Engineer: A phenylalanine on a helix of the bacterial transcriptional regulator YqjI touches both helices of a 77-residue minibinder.

The target, YqjI, is: MNSQLFAGTLEMLILELVSEGPTYGYEITQQVTNRSSNEFELKEGSLYPALHKMQRKKLLKSFWREVDGRRRKYYELTIQGQKALNEKRQEWKQFSSAIDRILGAQSGLA

The starting binder is: PTQAEEDAADNAAEVDLIRALMRWLRRLMRRIRRRIRRAQREGSAAARALVREARALLRFMRQFLRDMRKTIRRLQQ

Folding the sequences together gives this model.
């Protein structure tokens, strides 16, 4: 069995968050902290290099949007980004299904 | 920032996230072990099937933790 199932874990997390709609860096850091129940705090110093790498890999694209008088750099998935996310989702689904069968619906998976 | 500096920061973030995932997996493994002990006390055919599936899942998760440790070492070199 390929044990590299969660390779690029940060990349997958960012793909999931951005797949919900265009978003910006600060919001991504907040969502990571909230959804992990504070198990993982993603700092901006780690986030922006990851976003830049994902843009180089053509998984994300960015655009500027004015919100409340401020310009914010938003990120959204490309077609390649969505494809990468779909592949990761299938791998995760197998694992989470096995956990649910053994522990029941209240396994604590997010 | 240079390409090399960005890659180092990305590697450091990946290590932090892998470590968080490993902690979460270890918690799940403890819960699975408790479920196995409960099922062994039940003793039914369904409980025995659950124990077999749960043990297979634990073997997979132990291998997964080993591979995550190797990945961390590679990223920190």
């Amino acid at each position: 069995m390929n044990s590299q199932l969660f390779a690029g874990t940060l990349e997958m997390l960012i793909l999931e968050l951005v797949s919900e709609g265009p978003t910006y860096g600060y919001e991504i850091t907040q969502q990571v902290t909230n959804r992990s129940s504070n198990e993982f705090e993603l700092k901006e110093g780690s986030l922006y290099p990851a976003l830049h790498k994902m843009q180089r890999k053509k998984l994300l694209k960015s655009f500027w949007r004015e919100v409340d008088g401020r310009r914010r750099k938003y990120y959204e998935l490309t077609i390649q980004g969505q494809k990468a996310l779909n592949e990761k989702r299938q791998e995760w689904k197998q694992f989470s299904s096995a956990i649910d069968r053994i522990l029941g619906a209240q396994s604590g998976l997010a | 920032p240079t390409q090399a500096e960005e890659d180092a920061a990305d590697n450091a973030a990946e290590v932090d996230l892998i470590r968080a995932l490993m902690r979460w997996l270890r918690r799940l493994m403890r819960r699975i072990r408790r479920r196995i002990r409960r099922a062994q006390r039940e003793g039914s055919a369904a409980a025995r099937a659950l124990v077999r599936e749960a043990r297979a899942l634990l073997r997979f998760m132990r291998q997964f933790l080993r591979d995550m440790r190797k990945t961390i070492r590679r990223l920190q070199q």

Analyst: All structures and changes in binding here come from computation, not measurement. Each mutant is built on the running best, initially that starting binder.

Engineer: Binder Glu14, on the first helix, hydrogen-bonds to the backbone of target Gly8, Thr9 and Leu10. Does threonine in place of Glu14 loosen the hold?

Analyst: Yes, the predicted hold is weaker. Threonine makes no lasting contact, probably being too short to reach that backbone, where a target helix begins.

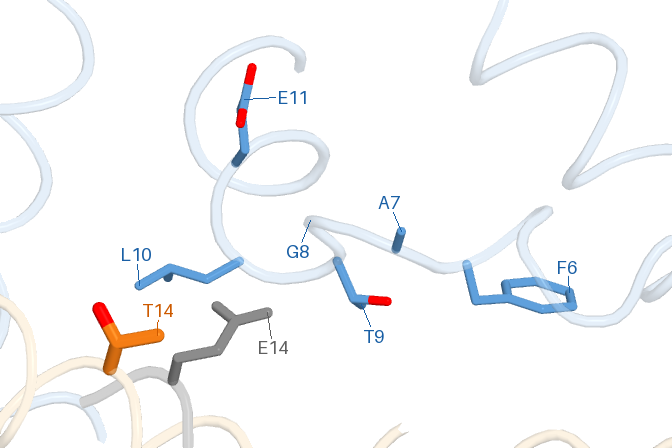
Threonine (orange) in place of binder Glu14 (gray), with target Gly8, Thr9 and Leu10 in blue. Dashes in these pictures mark polar contacts in a single prediction; the text goes by what most predictions agree on, which may be fewer bonds.

Engineer: Binder Asp67, on the second helix, hydrogen-bonds to target Ser3. Is alanine in place of Asp67 an upgrade or a downgrade?

Analyst: Neither; a sideways move in the predictions. Alanine has no stable partner, suggesting that this hydrogen bond adds little here.

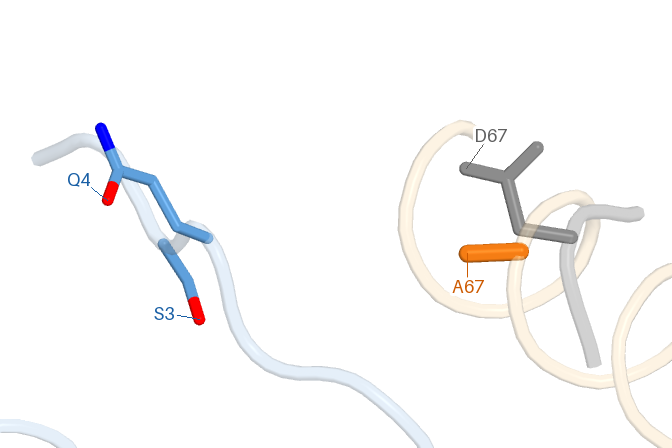
Alanine in place of binder Asp67, with target Ser3 and Gln4.

Engineer: How does asparagine in place of Glu14, the binder's link to the backbone of target Gly8 through Leu10, compare with the running best?

Analyst: It is expected to match it. Asparagine keeps the hydrogen bond to target Leu10, so a smaller polar group may suffice.

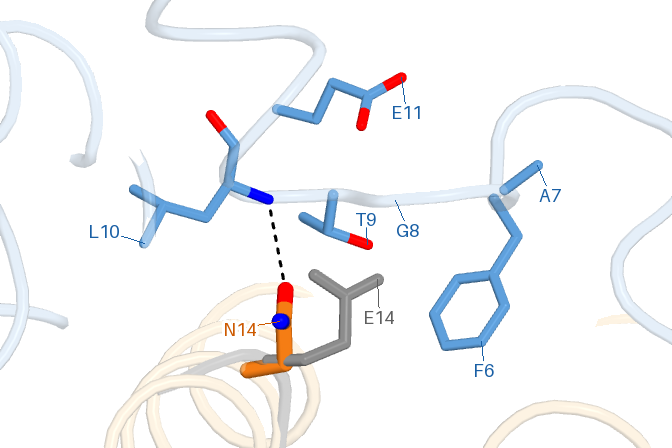
Asparagine in place of binder Glu14, beside target Gly8, Thr9 and Leu10.

Engineer: Binder Leu21 rests against target Phe6. Does valine in place of Leu21 help or hurt?

Analyst: Neither, as modelled. The shorter valine leaves Phe6 and only grazes target Thr9, so leucine's contact seems dispensable.

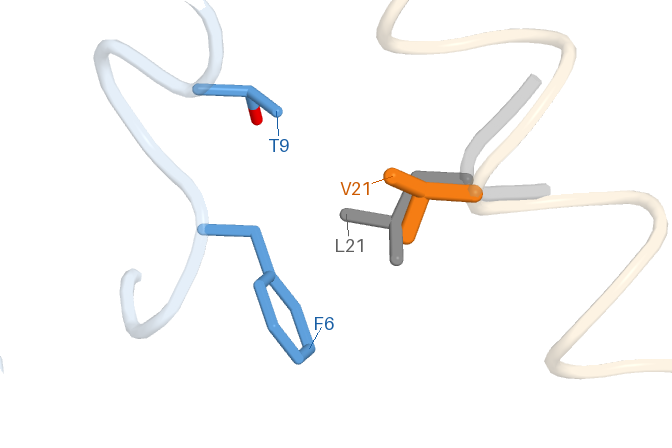
Valine in place of binder Leu21, with target Phe6 and Thr9.

Engineer: Binder Ile18 just brushes target Thr9. Does tyrosine in place of Ile18 weaken binding?

Analyst: No, predicted binding is about the same. Tyrosine lies against target Phe6 and hydrogen-bonds to the backbone there and at Gly8. Those bonds may merely replace ones made to water.

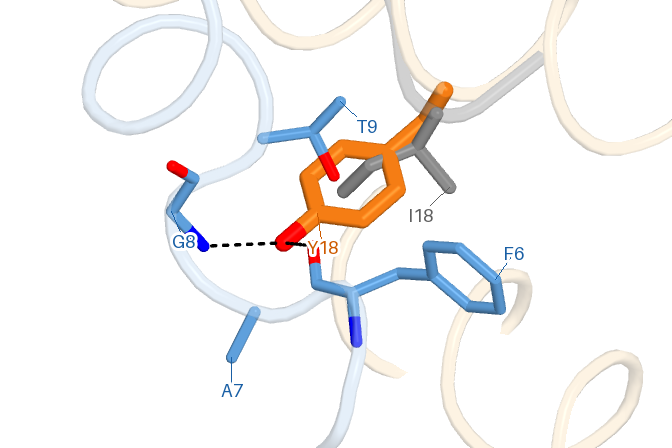
Tyrosine in place of binder Ile18, near target Phe6, Gly8 and Thr9.

Engineer: Is leucine in place of Glu14 an upgrade or a downgrade, where the binder bonds to the backbone around target Thr9?

Analyst: A predicted downgrade. Leucine finds no steady contact, and binder Leu17 loses target Thr9 and Leu13, while binder Leu21 trades target Phe6 for Phe40. A hydrocarbon probably leaves the backbone's polar groups unsatisfied.

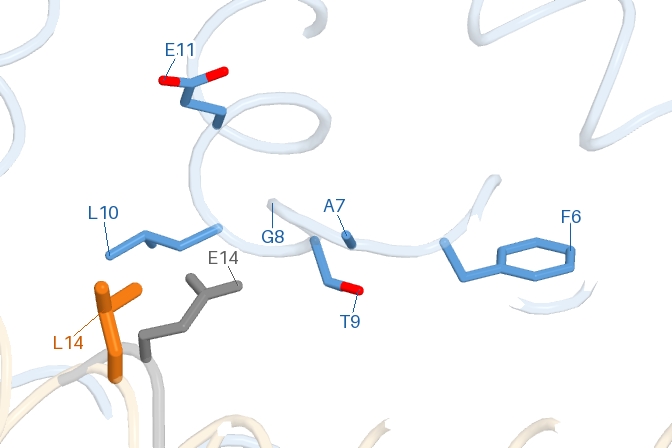
Leucine in place of binder Glu14, with target Gly8, Thr9 and Leu10.

Engineer: Binder Leu17 nestles among target Thr9, Leu10, Leu13 and Phe40. Evaluate phenylalanine in place of Leu17.

Analyst: It probably matches the running best in computed binding. The ring keeps those partners except Thr9, so this greasy patch apparently accepts either hydrophobic shape.

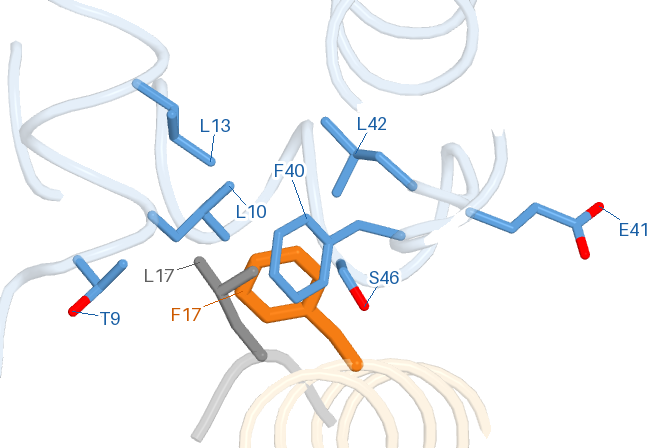
Phenylalanine in place of binder Leu17, among target Leu10, Leu13 and Phe40.

Engineer: Binder Arg35, late in the first helix, lies against target Ile102. Does asparagine in place of Arg35 help or hurt?

Analyst: It hurts predicted binding. Asparagine touches target Gln106 instead. Arginine's long carbon stem likely covers the hydrophobic isoleucine in a way a short amide cannot.

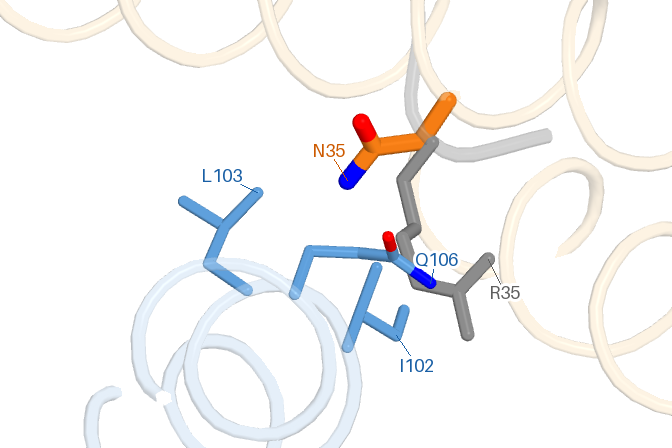
Asparagine in place of binder Arg35, with target Ile102 and Gln106.

Engineer: Binder Phe64, on the second helix, meets target Ser3, Leu5 and Phe6. Does valine in place of Phe64 reduce the hold?

Analyst: No, the modelled hold becomes firmer, and this mutant replaces the start as the running best. Valine keeps Ser3 and Phe6, while binder Gln63 reaches target Ser3 and binder Asp67 hydrogen-bonds to target Gln4. Less bulk may let the target's N-terminal loop settle closer.

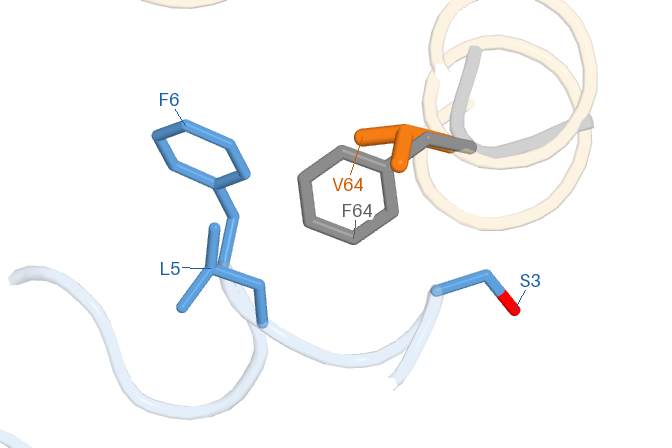
Valine in place of binder Phe64, with target Ser3, Leu5 and Phe6.

Engineer: Binder Phe60 now touches target Met1, Asn2, Ser3 and Phe95, the phenylalanine both helices share. Is tyrosine in place of Phe60 an upgrade or a downgrade?

Analyst: Neither, by prediction. Tyrosine keeps those contacts and adds a hydrogen bond to the backbone of target Asn2. The ring seems to matter more than the hydroxyl.

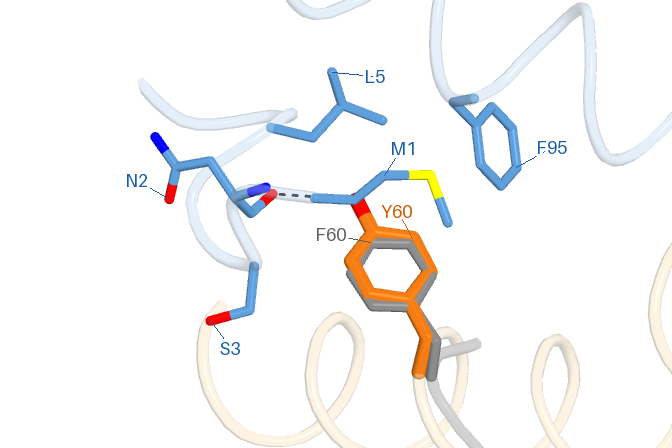
Tyrosine in place of binder Phe60, among target Met1, Asn2, Ser3 and Phe95.

Engineer: Binder Asp10, early in the first helix, forms a salt bridge with target Lys53. Evaluate alanine in place of Asp10.

Analyst: It is predicted to outperform the running best, and is carried forward. Alanine gives up the bridge and sits against target Pro49 and Ala50, while binder Gln3 gains target Arg56. A methyl group probably suits that nonpolar surface better than a charge that must shed water.

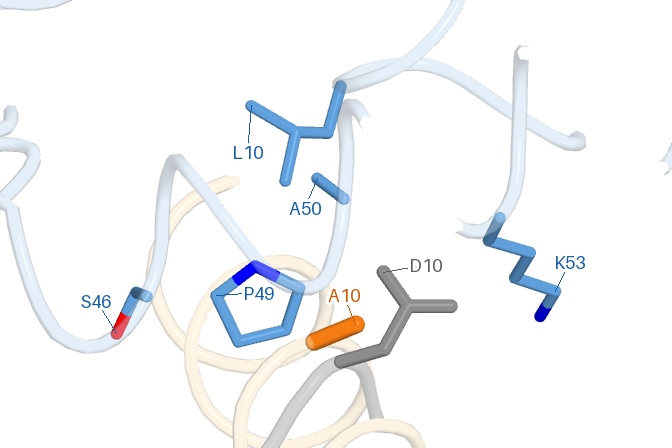
Alanine in place of binder Asp10, with target Pro49, Ala50 and Lys53.

Engineer: With binder Gln3 leaning on target Arg56, does glutamate in place of Gln3 help or hurt?

Analyst: Neither, in the model. Glutamate touches the same arginine without forming a salt bridge, which may be why the charge brings nothing.

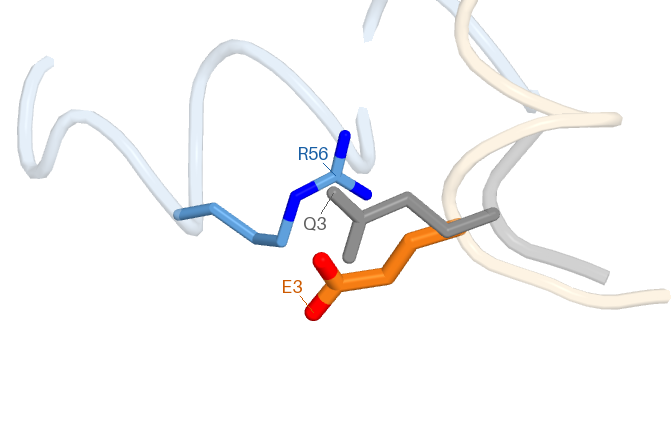
Glutamate in place of binder Gln3, beside target Arg56.

Engineer: Binder Ala20 scarcely reaches target Glu39. Does leucine in place of Ala20 weaken the grip?

Analyst: No, the predicted grip tightens, making this the running best. Leucine rests against Glu39, although binder Asp16 loses target Phe40 and binder Arg27 loses its salt bridge to target Glu39. Filling the space beside this loop plausibly outweighs those losses.

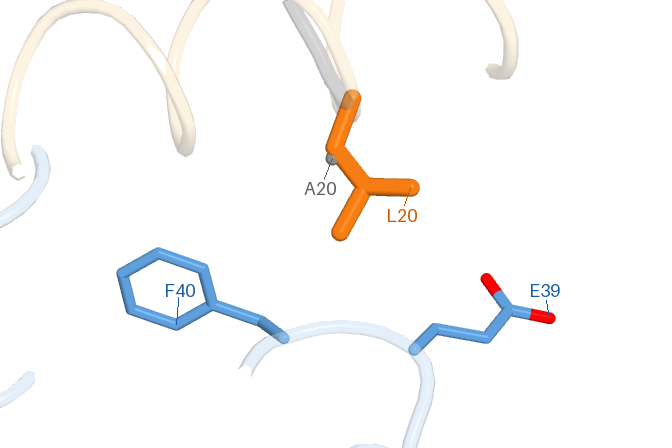
Leucine in place of binder Ala20, with target Glu39 and Phe40.

Engineer: Binder Glu14 now hydrogen-bonds to the backbone of target Thr9 and Leu10. Is methionine in place of Glu14 an upgrade or a downgrade?

Analyst: A computed downgrade. Methionine touches target Gly8, Thr9 and Leu10 but makes no hydrogen bonds, suggesting that reach without polarity is insufficient.

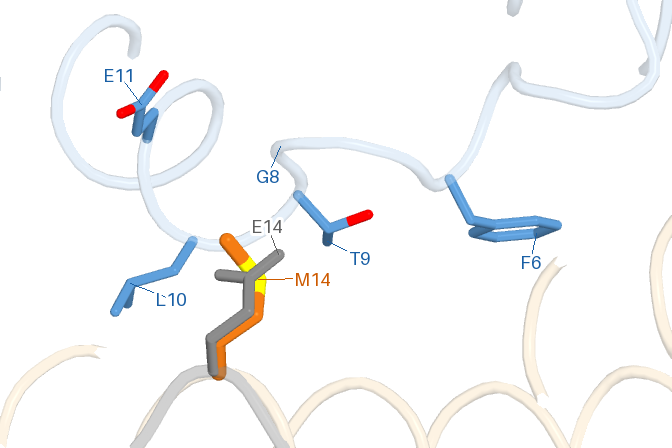
Methionine in place of binder Glu14, near target Gly8, Thr9 and Leu10.

Engineer: Evaluate glutamine in place of Glu14, which besides those backbone bonds presses the binder against target Leu10.

Analyst: It is expected to match the running best. Glutamine touches Leu10 without steady hydrogen bonds, so contacts alone do not explain why it fares better than methionine. Its polar tip may suit the helix end.

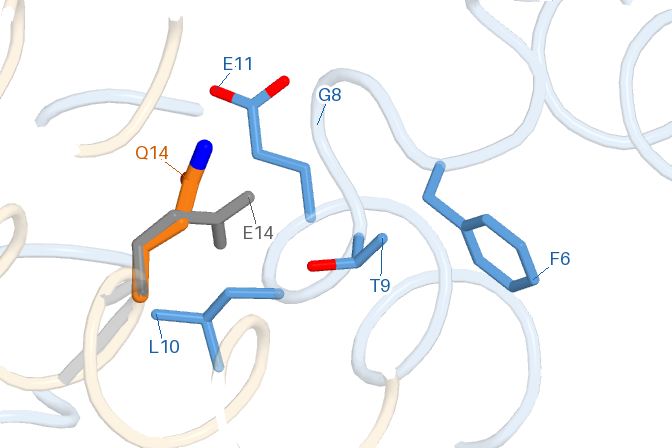
Glutamine in place of binder Glu14, beside target Thr9 and Leu10.

Engineer: Binder Phe60 spans target Met1 through Ser3 and Phe95. Does isoleucine in place of Phe60 help or hurt?

Analyst: It hurts modelled binding. Of those partners, only Met1 remains. Since tyrosine is tolerated, a broad aromatic ring is probably needed to bridge the target's loop and helix.

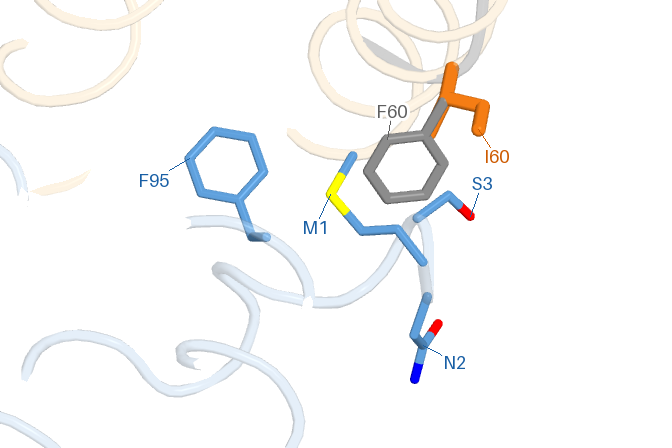
Isoleucine in place of binder Phe60, with target Met1, Asn2, Ser3 and Phe95.

Engineer: Binder Leu25, on the first helix, contacts target Phe6 and Phe95. Does isoleucine in place of Leu25 reduce the hold?

Analyst: No, the predicted hold is essentially unaffected. Isoleucine keeps Phe6, though both it and binder Leu28 lose target Phe95. Other binder residues may cover that ring well enough.

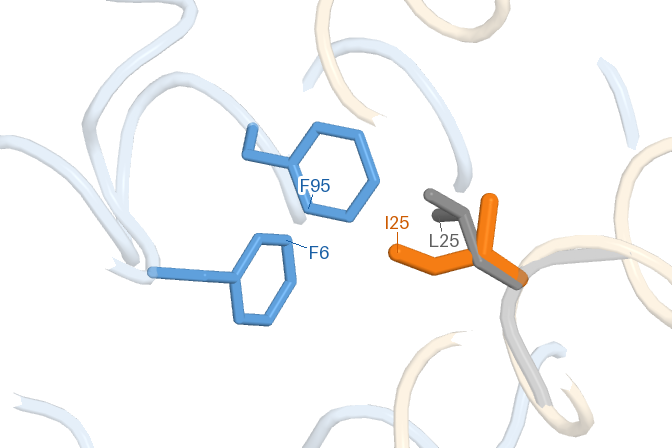
Isoleucine in place of binder Leu25, with target Phe6 and Phe95.

Engineer: Binder Leu50, on the second helix, skims target Arg101 and Ile102. Is histidine in place of Leu50 an upgrade or a downgrade?

Analyst: A sideways move, as computed. Histidine settles against target Ile102, and binder Arg35 shifts to that residue's backbone and target Leu103. Binder Leu25 and Leu28 lose some packing, so gains and losses may cancel.

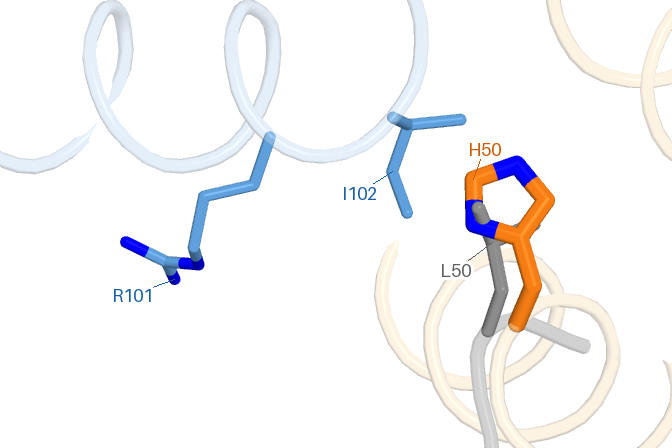
Histidine in place of binder Leu50, near target Arg101 and Ile102.

Engineer: Which design is best overall?

Analyst: The binder with valine in place of Phe64, alanine in place of Asp10 and leucine in place of Ala20. It is predicted to bind far better than the start, with a confidently modelled interface.

Its sequence is: PTQAEEDAAANAAEVDLIRLLMRWLRRLMRRIRRRIRRAQREGSAAARALVREARALLRFMRQVLRDMRKTIRRLQQ

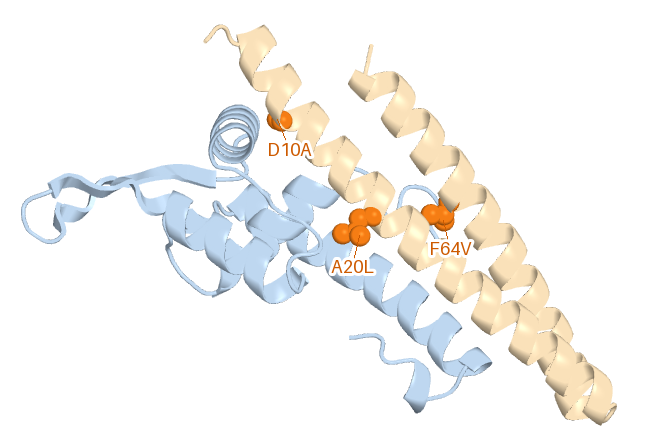
The final complex, with the target pale blue, the binder pale orange, and binder Ala10, Leu20 and Val64 as orange spheres.

Engineer: What does this target want from a binder?

Analyst: The predictions favor a long hydrophobic face. Binder Trp24, Leu28, Ile32, Leu57 and Met61 cover the target helix bearing Phe95, Ile99 and Ile102, though no substitution tests them. Around that core, they favor an aromatic ring at binder position 60, arginine over asparagine at 35, and glutamate or an amide at 14, facing the target backbone. Leucine and phenylalanine both serve at 17.

They also favor matching size to space: on the binder, a small nonpolar residue at 10, valine over phenylalanine at 64, and leucine over alanine at 20, even where a salt bridge is sacrificed. Extra hydrogen bonds alone bring no predicted gain. The choices to avoid are threonine or a hydrophobic side chain at 14, a short amide at 35, and losing the ring at 60.